Designing a nanobody against a Faecalibacterium DUF669 protein

The target was a DUF669 domain-containing protein from Faecalibacterium.

Target sequence: MSELNYASALAALDGEFESASAQTGGSGVPAGRYNAILKEAKIVARTGGGIALSVSFIVTEGPYKGRYAFTSYGLSKNGLPFFKGFLQMIQLPLTKLSELEKALPLFPGHMCVIDVRPDRKNPQYTMTYVDRYLGMGNVADYLKPPAQPAAQDDLIPVDEPDDFPFN

Starting nanobody, numbered sequentially along the chain: EVQLVESGGGLVQPGGSLRLSCAASGFTFSDYIMSWVRQAPGKGLEWIGRILTEDLYNYNPSLKSLVTISRDNSKNTLYLQMNSLRAEDTATYYCATTYVKTASSGGFDYWGQGTTVTVSS

Predicted starting complex, target first:
């Protein structure tokens, strides 16, 4: 067994790791079906080219409540029918794709049943599908409470002079 | 100081129409998603819809045929037009706000006090 070369092989991927989309590797839940709330939608660049809408969900109940799951919709000729199906499911009336960025604030709060499945080709990763619409909810009910506001957040980048070359 | 003041509630007969208003002050109105939420007696909150612009909005699908939401940014006012009202539309109606730049954090930043609509013969 050659375990001595893992560090070198991993270092060779640091650049790709930093630039990689987190669309499939960011899920914190095992395979299963979950009630979830849409946290955020972002327009992102894909590693292989093109753009997608990355959608994050927070699980709303059960032992994995508060954990994130992600899905994406390609914003391409082949992907647009699936994206439009998603918009119709959550009943967001986007008629012009050019207005998508302006519409992003209307994505949070949609509650859905999501189906997290192992990827058939690479089962250490999961694929998330949106199965059913449940209506609207309040994302804030599912966010973790703020951390101690007086102590830890006061360690601010202001004391990080190495961030700028003029130091 | 932020204020949201609903008005226009009252008694209306079944089949009637009513227009509710929400007067807003203390924030830049056009930077907020404006929402209507209602609560029938003894029931939980029911989201009616929200509006950012005349072209960007959501409705609760079960209420879409009953209601029209609009806003007038020059008057800092949100409106709810309700038509063909039924007894089950009896509720307290609230307006609420969400800042567009923090919409992914969820919640409503501010709530009005509510206005009561009673649909009864």

All structures and outcomes here were computed, and none was measured in the laboratory.

The first trial, S104T in CDR3, seemed to hurt predicted binding badly. S104 had rested against target E40 and hydrogen-bonded to target K39 through its backbone. With threonine, the nanobody could not be placed reliably on the target. Threonine branches close to the main chain, so it may have crowded the site or strained the loop.

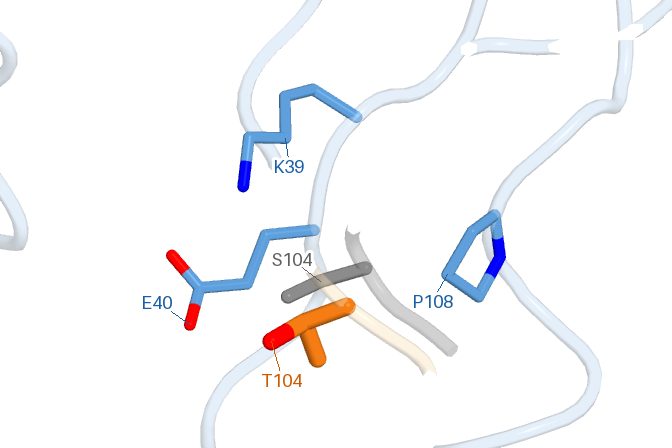
S104T beside target K39, E40 and P108, with the old side chain gray, the new one orange and target residues blue. Here and below, any dashes link polar atoms that lie close in one sampled model; the discussion ignores those that don't recur across predictions.

R50F+S104D+S105F, when placed in the incumbent (still the starting design), shifted predicted binding very unfavorably, leaving no dependable model of the complex. R50, in CDR2, had lain against target L106 and hydrogen-bonded to the backbone of target L106 and P108, bonds a phenylalanine side chain cannot make. Aspartate 104 may also have repelled target E40, while S105 had only grazed the surface. No single change could be blamed.

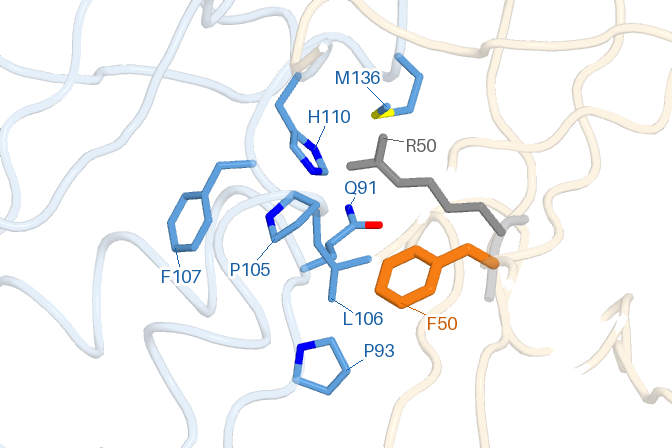
R50F among target residues including P105, L106 and H110.

For predicted binding, D55L+S104T+S105A was very harmful, and the binding mode became uncertain. D55 in CDR2 had only brushed target P93, and S105 had skimmed target K39, V139, A140 and L143. Since S104T had been so damaging alone, the trial revealed little about its companions.

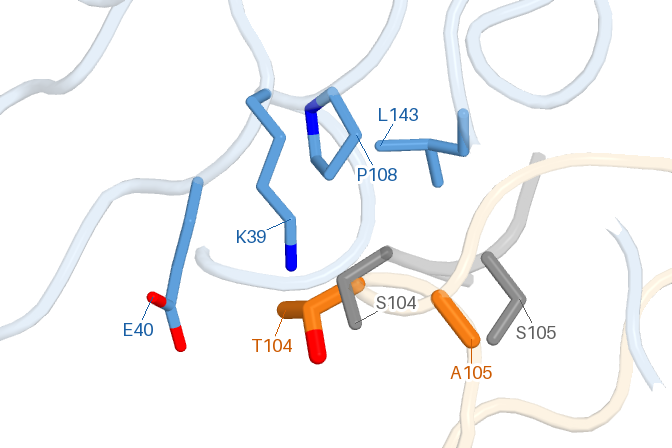
S104T and S105A near target K39, E40, P108 and L143.

The next trial, N58Q in CDR2, seemed to help predicted binding. Asparagine had simply rested on target H110. Glutamine hydrogen-bonded to that histidine and to the backbone of target I90 and L106, while nestling against target Q91, L92 and L106. Its extra methylene probably carried the same amide far enough to reach these partners. This variant became the incumbent.

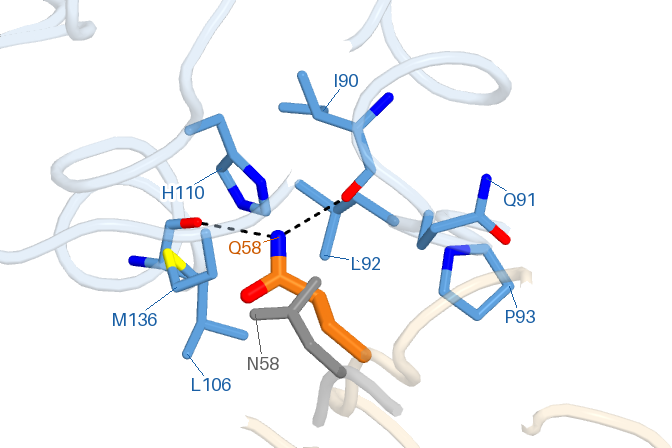
N58Q among target residues including I90, Q91, L92, L106 and H110.

S105E, when introduced into the incumbent's CDR3, shifted modelled binding unfavorably. Glutamate only skimmed target V139, A140 and L143, as serine had. Elsewhere, however, binder Q58 lost its bond to the backbone of target I90 and its contact with target Q91, suggesting an indirect cost. Serine stayed.

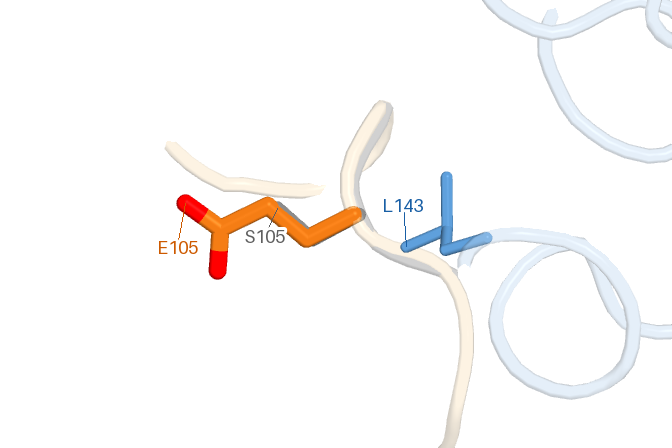
S105E beside target L143.

For computed binding, S104A was harmful, and it was set aside. Alanine kept both the main-chain hydrogen bond to target K39 and the contact with target E40, so the contacts did not explain why removing the hydroxyl mattered.

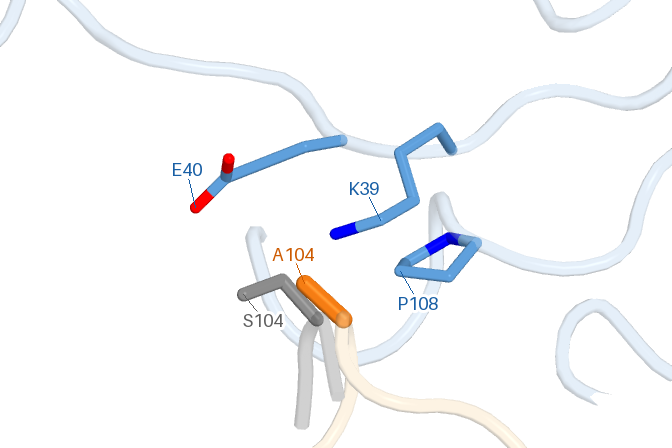
S104A beside target K39, E40 and P108.

A trial of R50M+L56W+G106Q appeared to hurt predicted binding severely, yielding no trustworthy placement. Methionine could not reproduce the hydrogen bonds of R50, which by now also reached target H110. L56 in CDR2 had sat against the target's helical K102 and A103, and G106 in CDR3 had lightly met target N138, V139 and A140. Added bulk at either position may have contributed, but the effects could not be separated.

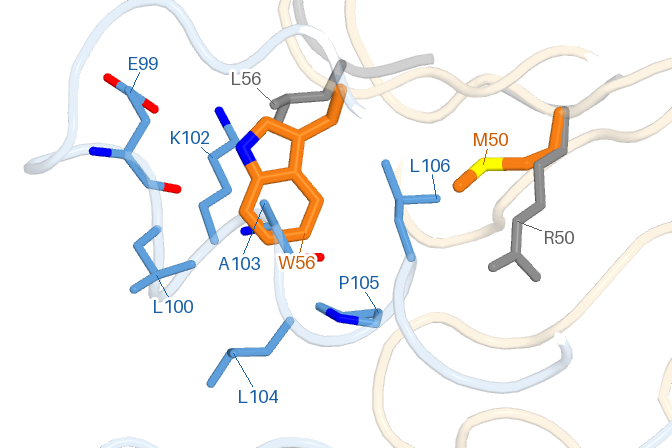
L56W and R50M, with the variant laid onto the earlier design's pose, near target K102, A103, P105 and L106.

G107Y, when placed in the incumbent, moved predicted binding sharply in the wrong direction. This CDR3 glycine had hydrogen-bonded through its backbone to target N138, and with tyrosine no reliable complex emerged. Glycine allows close approach and unusual backbone angles, either of which a large ring might have prevented.

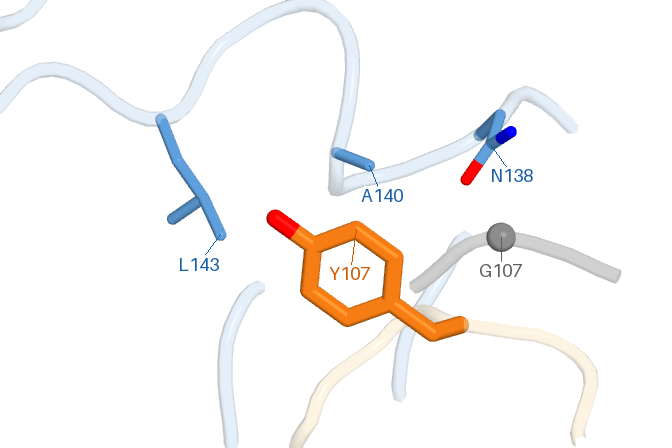
G107Y near target N138, A140 and L143.

For modelled binding, R50L was very harmful, leaving the nanobody without a credible placement. This trial isolated the arginine. Leucine offered a hydrocarbon surface for target L106, but nothing to bond with target H110 or the backbone of target L106 and P108. Hydrophobic contact alone was apparently insufficient.

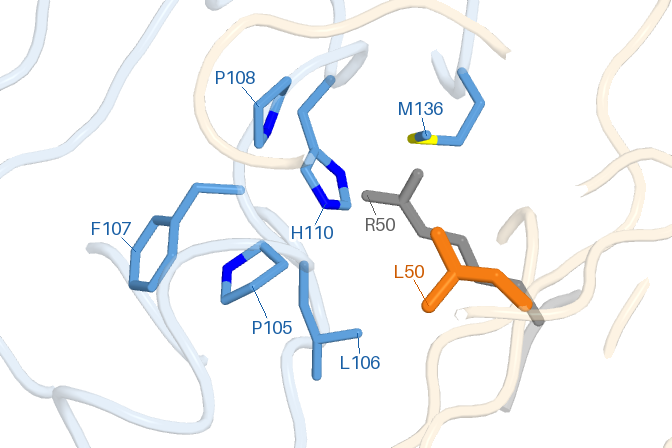
R50L among target residues including L106, P108 and H110.

At the same position, R50S seemed to hurt predicted binding. Serine made none of arginine's hydrogen bonds and only grazed target L106, and the nanobody adopted a different pose. The loss was smaller than with leucine, but a short polar group evidently could not replace arginine's reach. R50 was retained.

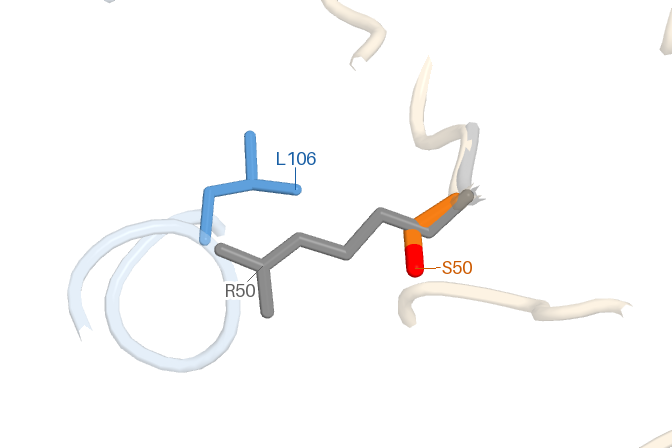
R50S beside target L106, with the old binder laid onto the new pose.

F108Y, when placed in the incumbent's CDR3, shifted predicted binding favorably. Phenylalanine had leaned on F166, near the end of the target chain, whereas tyrosine made no lasting target contact. The contacts did not explain the gain, though the more polar ring may have suited the nanobody's own loop. The new incumbent carried N58Q+F108Y.

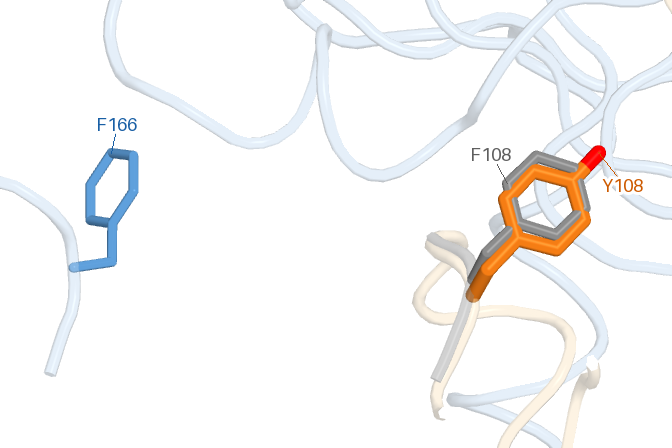
F108Y with target F166.

For predicted binding, S30I+Y99H+S104A was beneficial, and the whole set was carried forward. Neither position 30 in CDR1 nor position 99 in CDR3 held steady contact with the target before or after, and A104 preserved serine's contacts with target K39 and E40. S104A alone had been harmful in an earlier incumbent, so its surroundings probably mattered, but the gain could not be traced to any one change or contact.

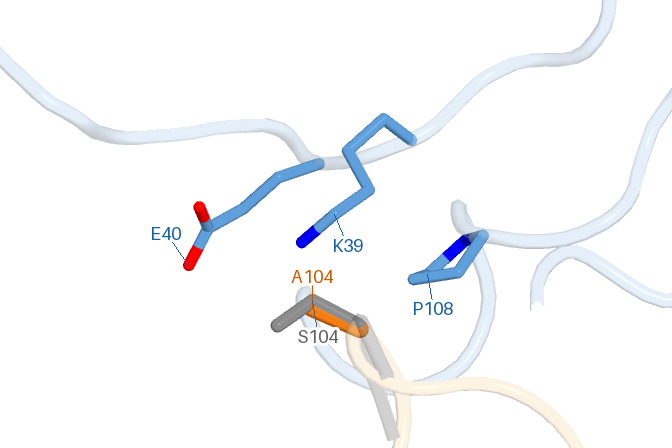
S104A near target K39, E40 and P108.

A trial of D55E in CDR2 seemed neutral for predicted binding. Aspartate had made no persistent contact, and the longer glutamate just reached target P93. Extending the same charge at the rim apparently offered little, and the incumbent stood.

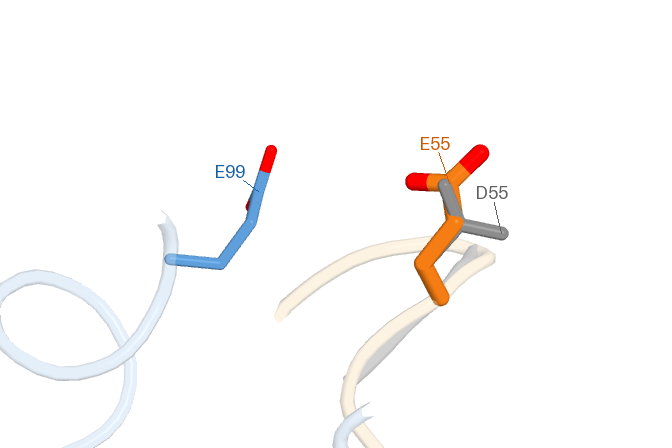
D55E near target E99.

R50K+Y57W+V100T, when introduced into the incumbent, shifted computed binding very unfavorably. Lysine still lay against target L106 and bonded to its backbone, but lacked arginine's bonds to target P108 and H110, perhaps because an amine cannot span as widely as a guanidinium group. W57 in CDR2 stayed on target P93, and T100 in CDR3 on target P105. The nanobody also moved, and its Q58 lost contact with target Q91. Lysine was a plausible cause, though it was never tested alone.

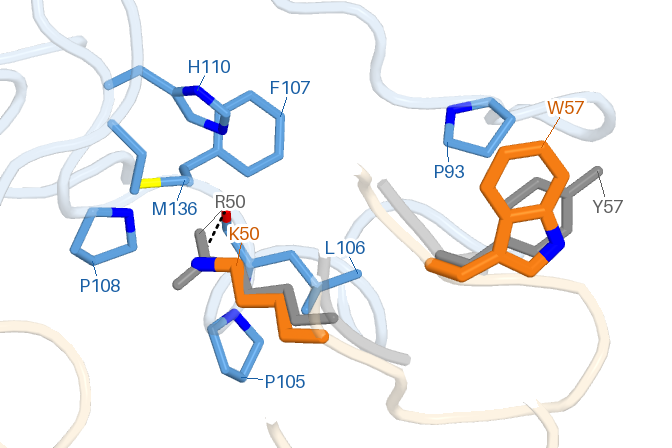
R50K and Y57W among target residues including P93, L106, P108 and H110.

For predicted binding, I33T in CDR1 was very harmful. Isoleucine had fitted against the nonpolar P105 and L106 of a target helix, and with threonine the complex could no longer be modelled with confidence. Both side chains branch near the backbone, so the likelier problem was trading hydrocarbon surface for a hydroxyl on a greasy patch.

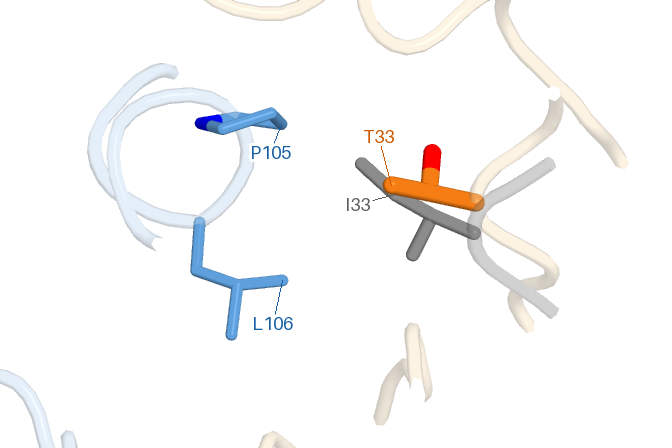
I33T beside target P105 and L106.

Tried again in the newer incumbent, S105E seemed neutral for modelled binding and was not kept. Glutamate, like serine, only brushed target V139, A140 and L143. This time binder Q58 lost no contacts, consistent with the earlier penalty having been indirect and dependent on the surrounding sequence.

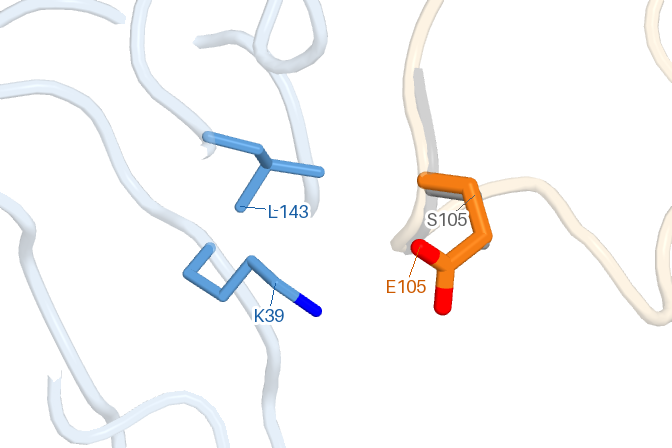
S105E near target K39 and L143.

The reversion Q58N, when placed in the incumbent, shifted predicted binding far downward. The hydrogen bonds to target H110 and the backbone of target I90 and L106 disappeared, leaving only glancing contact with target Q91, H110 and M136. This reinforced the inference that the amide needed glutamine's length, and Q58 stayed.

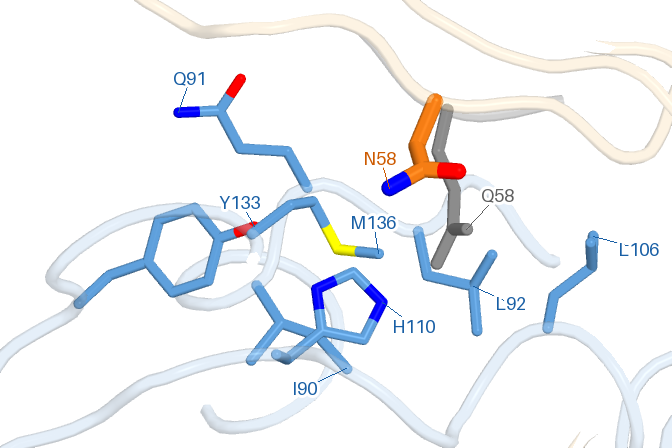
Q58N among target residues including I90, Q91, L106 and H110.

For computed binding, H99N in CDR3 was inconsequential. Neither histidine nor asparagine engaged the target steadily, so the exchange of polar side chains presumably left the interface undisturbed. Histidine was retained.

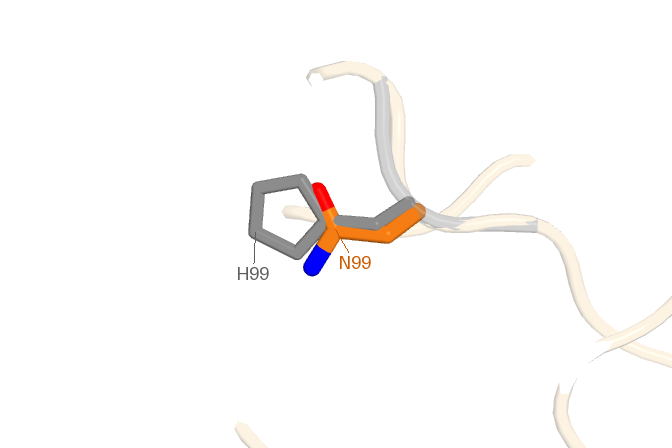
H99N, with no target residue close enough to be drawn.

The best design overall carried S30I+N58Q+Y99H+S104A+F108Y. It was predicted to bind far better than the starting nanobody, and its interface was modelled with confidence.

Final sequence: EVQLVESGGGLVQPGGSLRLSCAASGFTFIDYIMSWVRQAPGKGLEWIGRILTEDLYQYNPSLKSLVTISRDNSKNTLYLQMNSLRAEDTATYYCATTHVKTAASGGYDYWGQGTTVTVSS

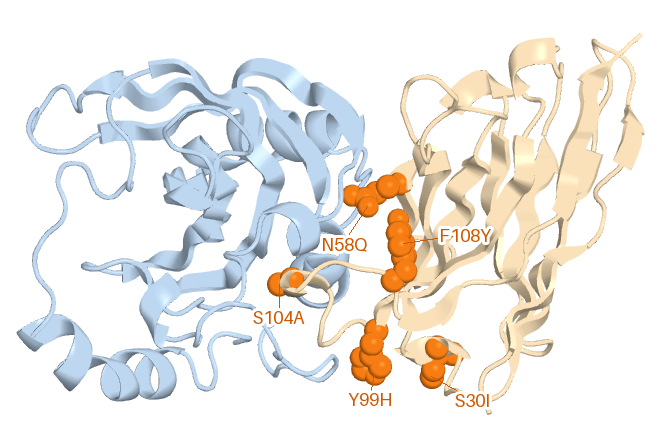
The whole final complex, with the target pale blue, the binder pale orange and side chains that differ from the start as orange spheres.

The predictions favored a binder that reached the target's backbone and H110 with long hydrogen-bonding side chains: arginine at position 50 for target L106 and P108, and glutamine at 58 for target I90 and L106. They also favored nonpolar cover over target P105 and L106, supplied by binder I33 together with L52, V100 and A103. Around this center, binder L56 met target K102 and A103, binder Y57 met target P93, and framework W47 and P61 covered target M136, Q91 and Y133, although none of these outer positions was tested alone. Where the CDR3 backbone bonded to target K39 and N138, small residues were preferred, with serine or, in the final combination, alanine at 104 and glycine at 107. Tyrosine was favored at 108 despite making no steady contact.

The predictions argued against shortening Q58, replacing R50, making I33 smaller and polar, or adding branching or bulk at binder positions 104 and 107. Conservative polar changes at the peripheral positions 55 and 99 were tolerated but brought no predicted gain.